Recognition of a bacterial thioredoxin by a nanobody

A site built from both β-strands and helices poses a mixed chemical problem. Exposed strand backbone offers hydrogen bonds that demand precise geometry, while helical faces intersperse hydrocarbon side chains with charges that are costly to strip of water. A nanobody directed at a bacterial thioredoxin faced such a surface. All structures and binding outcomes described here were computed, and none was measured.

Target sequence: MSSIVELTKDSFQEAITPDNTLIVDFWAPWCGPCRGFAPVFEQAAEQNPDVTFAKVNTDVEQELAGALGIRSIPTLMVFREQVLLFSQPGALSAGQLDELLEKIKAVDMAKVHQEIAAAQDGSEK

Starting nanobody sequence: EVQLVESGGGLVQPGRSLTLSCAASGFEVDAYYMGWYRQAPGKQRELVAAIQFIATEYADSVKGRFTISRDNAKNSIYLQMNSLRPEDTALYYCARTIYGLSRAITVWGQGTQVTVSS

Computed backbone of the complex, before any changes:
Amino acid sequence: MSSIVELTKDSFQEAITPDNTLIVDFWAPWCGPCRGFAPVFEQAAEQNPDVTFAKVNTDVEQELAGALGIRSIPTLMVFREQVLLFSQPGALSAGQLDELLEKIKAVDMAKVHQEIAAAQDGSEK
Amino acid sequence: EVQLVESGGGLVQPGRSLTLSCAASGFEVDAYYMGWYRQAPGKQRELVAAIQFIATEYADSVKGRFTISRDNAKNSIYLQMNSLRPEDTALYYCARTIYGLSRAITVWGQGTQVTVSS
Repeated sequence: MSSIVELTKDSFQEAITPDNTLIVDFWAPWCGPCRGFAPVFEQAAEQNPDVTFAKVNTDVEQELAGALGIRSIPTLMVFREQVLLFSQPGALSAGQLDELLEKIKAVDMAKVHQEIAAAQDGSEK
Repeated sequence: EVQLVESGGGLVQPGRSLTLSCAASGFEVDAYYMGWYRQAPGKQRELVAAIQFIATEYADSVKGRFTISRDNAKNSIYLQMNSLRPEDTALYYCARTIYGLSRAITVWGQGTQVTVSS
């Protein structure tokens, strides 16, 4: 059974929850480097059951990719507790992906949330 | 408390080099999107260079001349500026950016002045 979630414009927001870490691979079938990265991403998903691994097919989800500012693929985004902590174009090696996840898990999210809450602007509802 | 302190600015002649430093406290620089920005008089603040994890990016106007780097042991980022030009004259800021679902939150340093003049 696949552990990698396929996301669409309708399901993307729901995948970002207050208590999860979500890593998203933005890809397309015609993209050679994306296909080369897929096995690395799949193996990381098997090795990190505490992290939600997801993919977005940008050929199908052009509106979503555009809204998120995706300009090249593959692009990897990591959300933790509803905060976008990482967004980088390019494929990673297995070692680099492992290191990235380690660093994401080490972030002091209580401090991050305090900083977000303390920020004052006129966009609040 | 999160703080960013820039240093290394000054007056230099065209064609010379300068290294800016940004010391961070209250967080670890290696986990976050970190950037150098600059603002010339009468201009909008613009991104010069950024680093996150293993990736770097640069404004077109500085590619090949400027290099961003990170030293995790010193919790600092640097901007090596080579072949300086008068148009590089600006107040340079170090910044950290975090993205929430609805907006970006950026912490800024106070800035360090770079003046390139004969």

Residues were numbered sequentially along each chain, without an antibody numbering scheme. In the starting model, the binder's loops CDR2 and CDR3 met the target strand running from Val83 to Gln88, as well as the neighbouring helices. Binder Asp30 in CDR1 formed a salt bridge with target Lys103, and binder Arg96 formed another with target Glu115. Each variant was made by mutating the current lead, the best nanobody up to that point, and was judged against it.

Gln52→Ala removed a CDR2 amide that hydrogen-bonded to the backbone of target Leu85, from a side chain lying against target Phe86. The mutation was predicted to reduce affinity greatly and was dropped. The variant could not be placed reliably on the target. Since a methyl group can neither reach as far nor form a hydrogen bond, the glutamine probably helped to register CDR2 against the strand.

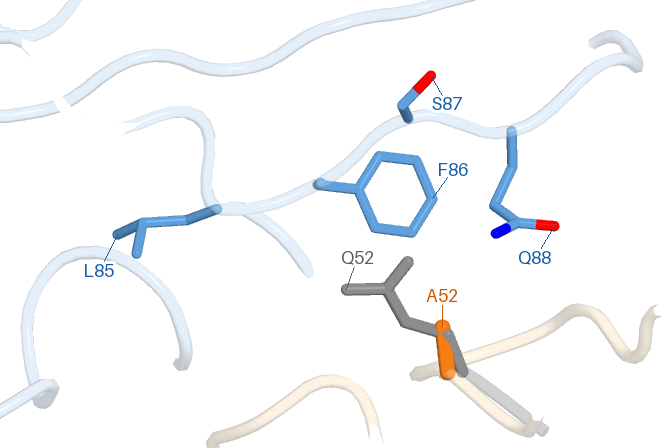
Gln52→Ala beside target Leu85, Phe86, Ser87 and Gln88, with the old side chain gray, the new one orange and target residues blue. Throughout, dashed lines are the polar contacts of just the one model drawn; the text follows the consensus of the predictions, so the two can differ.

Ile54→Thr in CDR2 was combined with Arg103→Gln in CDR3. The isoleucine had rested on target Leu92 and Gln96, and the arginine had hydrogen-bonded to the backbone of target Ala119. With both mutations, computed affinity stayed about where it was, and neither was kept. Binder Thr54 formed a hydrogen bond to target Gln88, while binder Gln103 only grazed target Ile116 and Gln120. The new bond may have offset the losses, or the original contacts may have contributed little.

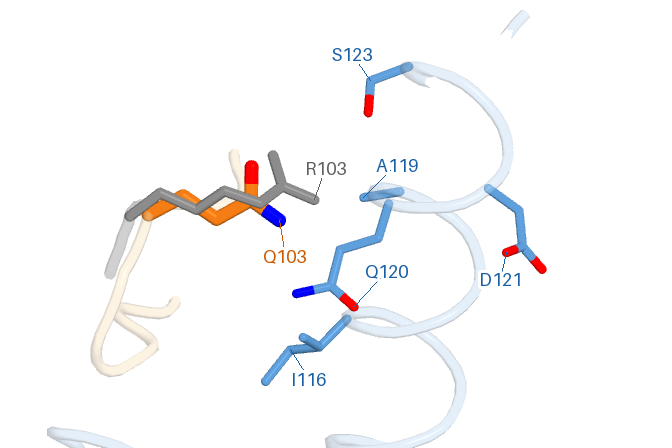
Arg103→Gln near target Ile116, Ala119 and Gln120.

Tyr99→Arg and Ile105→Val were assessed together in CDR3. The tyrosine had lain against target Leu84, sharing a main-chain hydrogen bond with it, and the isoleucine had touched target Ala119. In prediction, the variant fell far short of the current lead, and it was set aside. No dependable binding geometry emerged, so contacts could not explain the loss, and neither mutation could be blamed individually.

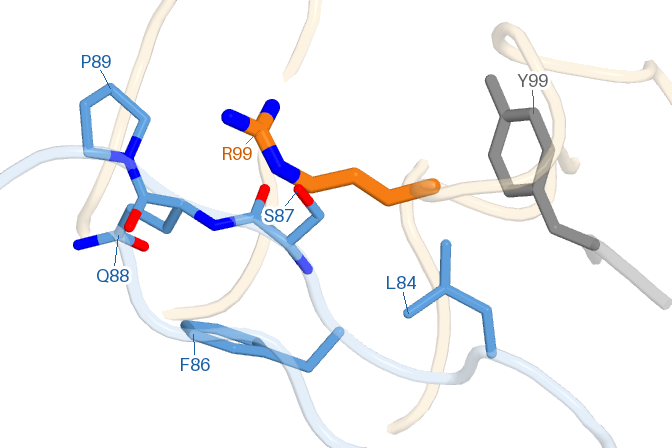
Tyr99→Arg, superimposed on the current lead's pose, with target Leu84, Phe86, Ser87, Gln88 and Pro89.

Ala31→Val enlarged a CDR1 residue that had scarcely reached target Leu85, Lys103 and Val107. It was predicted to enhance affinity, and the variant became the current lead. The valine settled against target Lys103 and Ile104, while binder Gln52 gained a hydrogen bond to the backbone of target Ser87 and contact with target Gln88. The added methyl groups probably filled space beside the helix, where even a lysine offers a hydrocarbon stem for nonpolar contact.

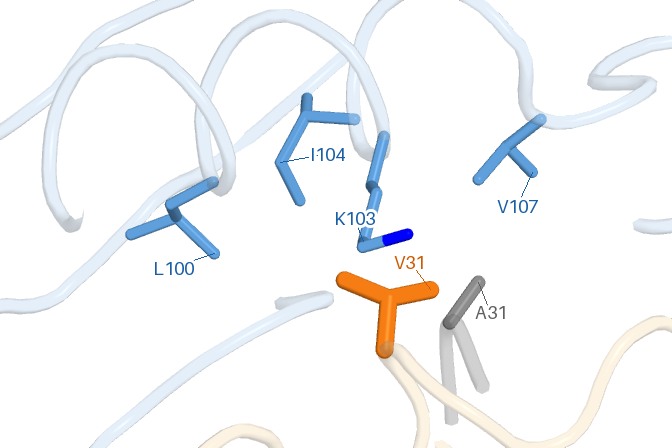
Ala31→Val with target Leu100, Lys103, Ile104 and Val107.

Tyr32→Phe in CDR1 was paired with Tyr99→Arg. Binder Tyr32 had only brushed target Leu85, Val107 and Val112, while binder Tyr99 still held target Leu84. With these mutations, modelled affinity rose, and both were carried forward. The phenylalanine lay against target Val107, the arginine retained both the packing and the main-chain bond with target Leu84, and binder Ile105 gained contact with target Ile116. Losing a hydroxyl may have suited the valine-lined surface, and a main-chain bond can survive a change of side chain. The credit could not be divided, but Arg99 was evidently acceptable in this setting.

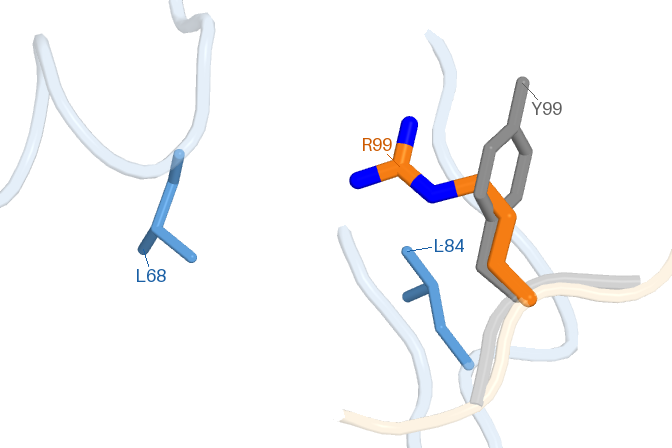
Tyr99→Arg with target Leu68 and Leu84.

Ala55→Pro was assessed at a CDR2 position that touched target Gln88. The variant underperformed the current lead in predicted binding and was not retained. The proline made no persistent target contact, and binder Ile54 lost target Leu92, although target Gln88 acquired a hydrogen bond from the backbone of binder Phe53 and contact with binder Thr56. Proline restricts backbone rotation and lacks an amide hydrogen, so it plausibly pushed the loop into a less suitable shape.

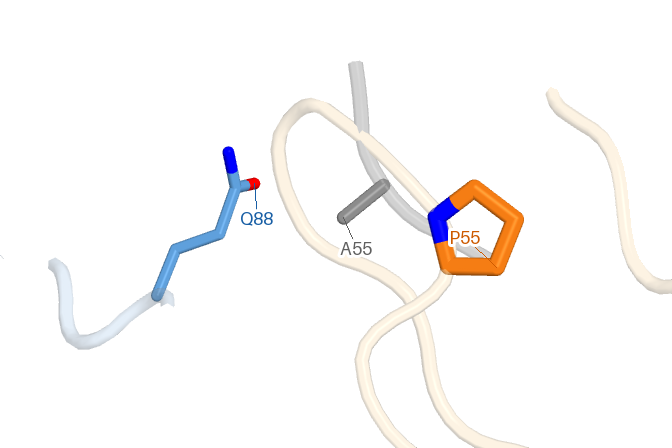
Ala55→Pro beside target Gln88.

Ile54→Leu moved the branch point of the side chain that rested on target Leu92 and Gln96. Compared with the current lead, the variant was predicted to bind more tightly, and it took over. The leucine kept only Gln96 of those partners, while binder Arg103 gained contact with target Gln120. These contacts did not readily explain the gain, though relief of crowding near the CDR2 backbone was one possibility.

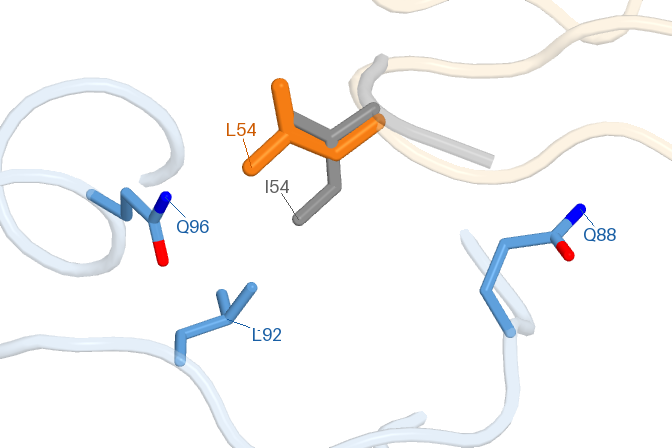
Ile54→Leu with target Gln88, Leu92 and Gln96.

Leu101→Gln put an amide in place of a CDR3 hydrocarbon that nestled against target Ile16, Phe79 and Gln82. With this mutation, computed affinity fell sharply, and the leucine stayed. The glutamine held on to target Gln82 alone. The loss of both nonpolar partners suggested that the leucine had served as a hydrophobic anchor, in a patch with little to repay an amide for giving up its water.

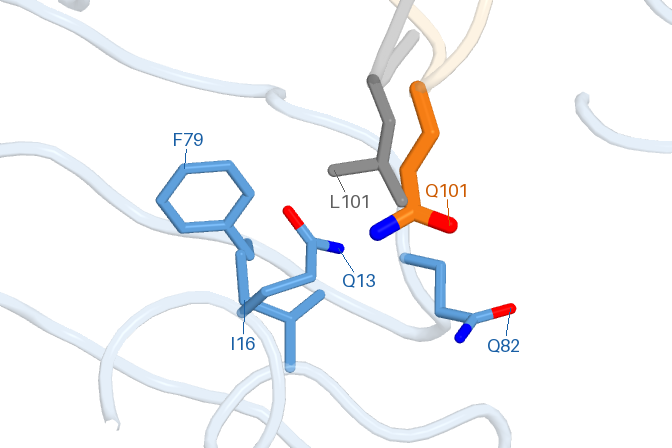
Leu101→Gln with target Gln13, Ile16, Phe79 and Gln82.

Gly100→Thr added a side chain at a CDR3 position that had no lasting contact with the target. The variant outperformed the current lead in predicted binding and replaced it. The threonine only skimmed target Gln82, Val83, Leu84 and Ile116. Elsewhere, binder Leu101 reached target Gln13, and the bond from binder Gln52 to the backbone of target Ser87, which had lapsed, reappeared. Replacing a flexible glycine may have steadied the loop between two contacting residues.

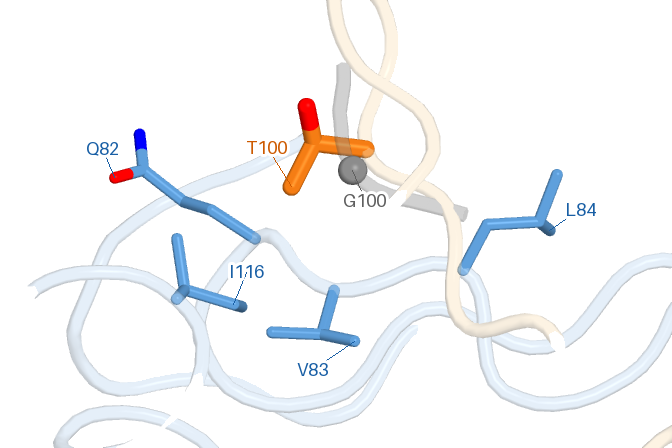
Gly100→Thr among target Gln82, Val83, Leu84 and Ile116.

Ala55→Val added bulk where the alanine met target Gln88. It was predicted to leave affinity roughly unchanged and was not adopted. The valine touched the same glutamine and found no further partner, suggesting that there was room here but little extra surface worth covering.

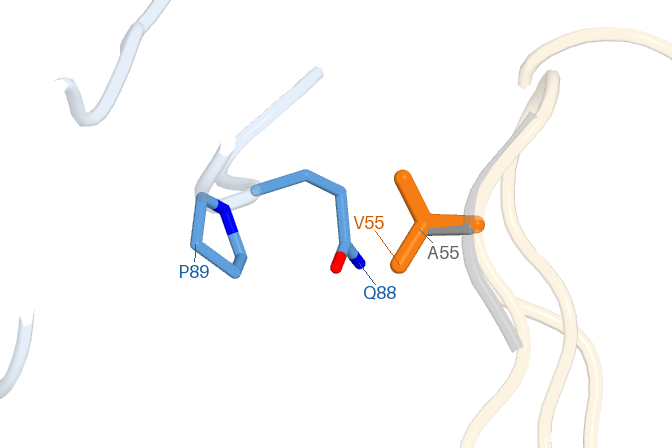
Ala55→Val beside target Gln88 and Pro89.

Ile105→Val shortened the CDR3 side chain lying on target Ile116 and Ala119. With this mutation alone, expected affinity held about level, and the current lead was unchanged. The valine preserved both contacts. Both Val105 and Arg99 had now been tolerated in the binder, so their earlier joint failure presumably depended on the pairing or on the sequence around them at the time.

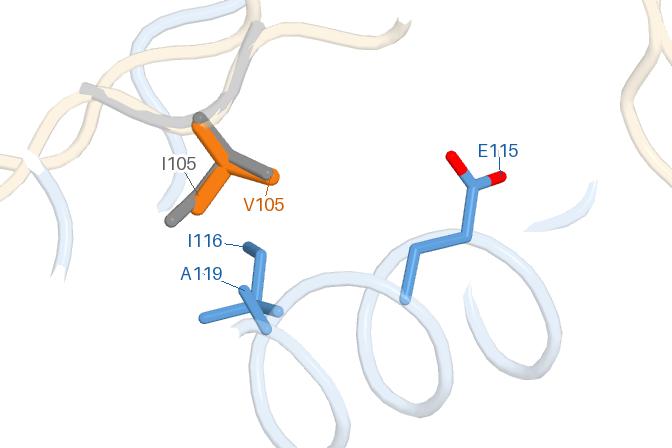
Ile105→Val with target Glu115, Ile116 and Ala119.

Ala104→Arg was assessed at a CDR3 position lacking any stable target partner. The variant performed like the current lead in the calculations and was not taken forward. The arginine found no consistent partner either, and its charge probably remained in solvent.

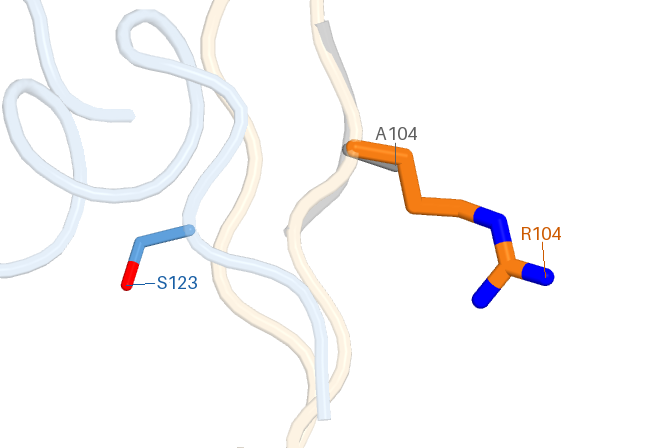
Ala104→Arg with target Ser123.

Gly26→Lys in CDR1 accompanied Phe53→Leu in CDR2. The glycine had lain at the fringe of target Lys111, while the aromatic ring had sat among target Phe86, Leu92, Gln96, Glu99, Leu100 and Lys103. The pair was predicted to reduce affinity greatly and was rejected. The new lysine remained peripheral, and the leucine retained only target Phe86 and Lys103. Binder Val31 traded target Ile104 for Val107, binder Phe32 lost that valine, and binder Gln52 lost its bond to target Ser87, although binder Ile98 gained target Ile116. An underfilled cleft between strand and helix seemed the likeliest cause, but the two mutations were not separated.

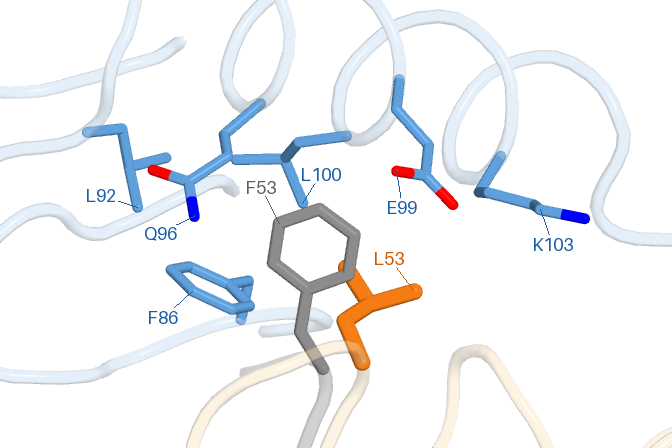
Phe53→Leu among target Phe86, Leu92, Gln96, Glu99, Leu100 and Lys103.

Phe53→Tyr added a hydroxyl to the ring in that cleft, and Ser102→Gly removed a CDR3 side chain that had no regular target contact. With the two mutations, predicted affinity fell, and neither was kept. The tyrosine preserved most of the ring's packing and hydrogen-bonded to target Glu99 and the backbone of target Gln96. The glycine remained unengaged, and binder Phe32 lost target Val112. The new bonds may not have repaid desolvation of the hydroxyl, or the glycine may have loosened CDR3.

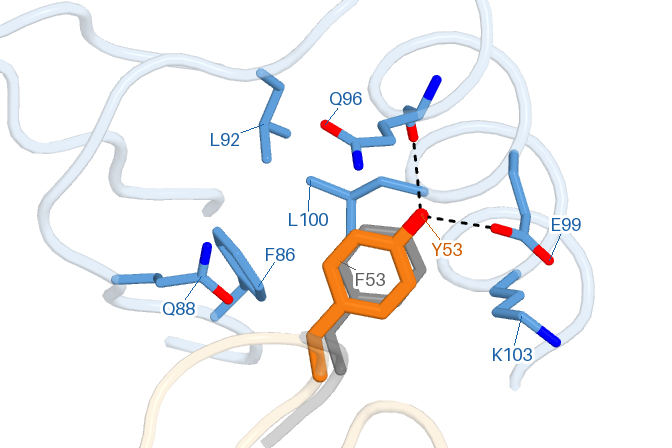
Phe53→Tyr with target Phe86, Leu92, Gln96, Glu99, Leu100 and Lys103.

Gly26→Ala was assessed where the glycine made glancing contact with target Lys111. In modelled binding the variant roughly matched the current lead, which stood. The alanine engaged the lysine no more closely, consistent with a position at the rim of the interface.

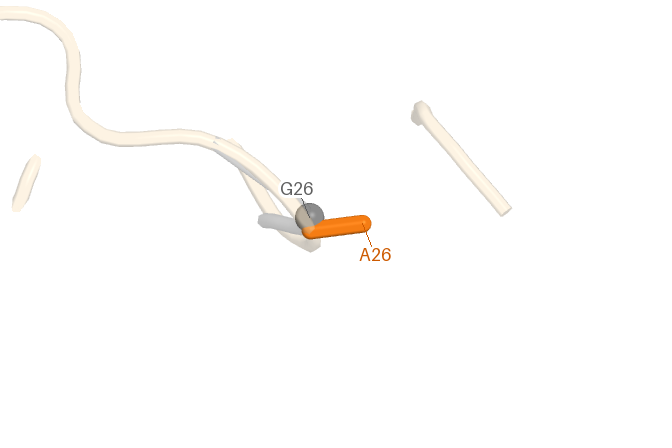
Gly26→Ala, with no target residue near enough to be drawn.

The best design overall carried Ala31→Val, Tyr32→Phe, Ile54→Leu, Tyr99→Arg and Gly100→Thr. It was predicted to bind far better than the starting nanobody, and its interface was modelled with confidence.

Final nanobody sequence: EVQLVESGGGLVQPGRSLTLSCAASGFEVDVFYMGWYRQAPGKQRELVAAIQFLATEYADSVKGRFTISRDNAKNSIYLQMNSLRPEDTALYYCARTIRTLSRAITVWGQGTQVTVSS

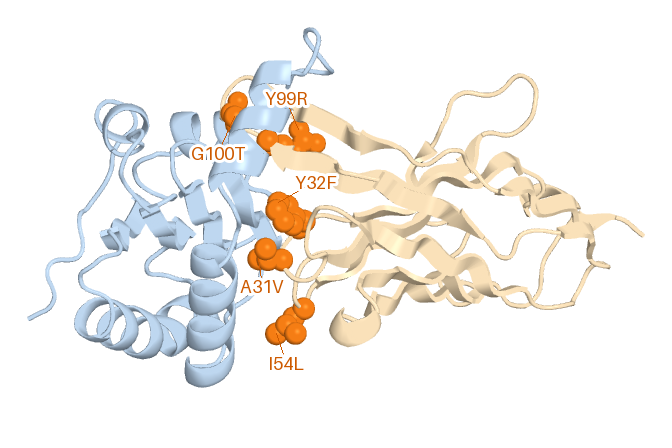
The final complex, with the target pale blue, the binder pale orange and the side chains that differ from the start as orange spheres.

The predictions favored a binder that hydrogen-bonded to the target's strand and covered the nonpolar patches around it. The clearest requirements were glutamine at binder position 52, bonding to the backbone of target Leu85 and Ser87, and a hydrophobic leucine at 101, against target Ile16 and Phe79. Phenylalanine appeared best at binder position 53, although it was replaced only in double mutants. The models also preferred valine at 31, leucine at 54, threonine at 100 and, as a pair, phenylalanine at 32 and arginine at 99, whose main chain bonded to target Leu84. The salt bridges from binder Asp30 and Arg96 were present in the final model but went untested, while the single mutations at binder positions 26, 104 and 105 made little difference. The changes to avoid, by these predictions, were truncating the binder's Gln52, putting an amide at 101, introducing proline at 55 and, less certainly, removing or hydroxylating the ring at 53.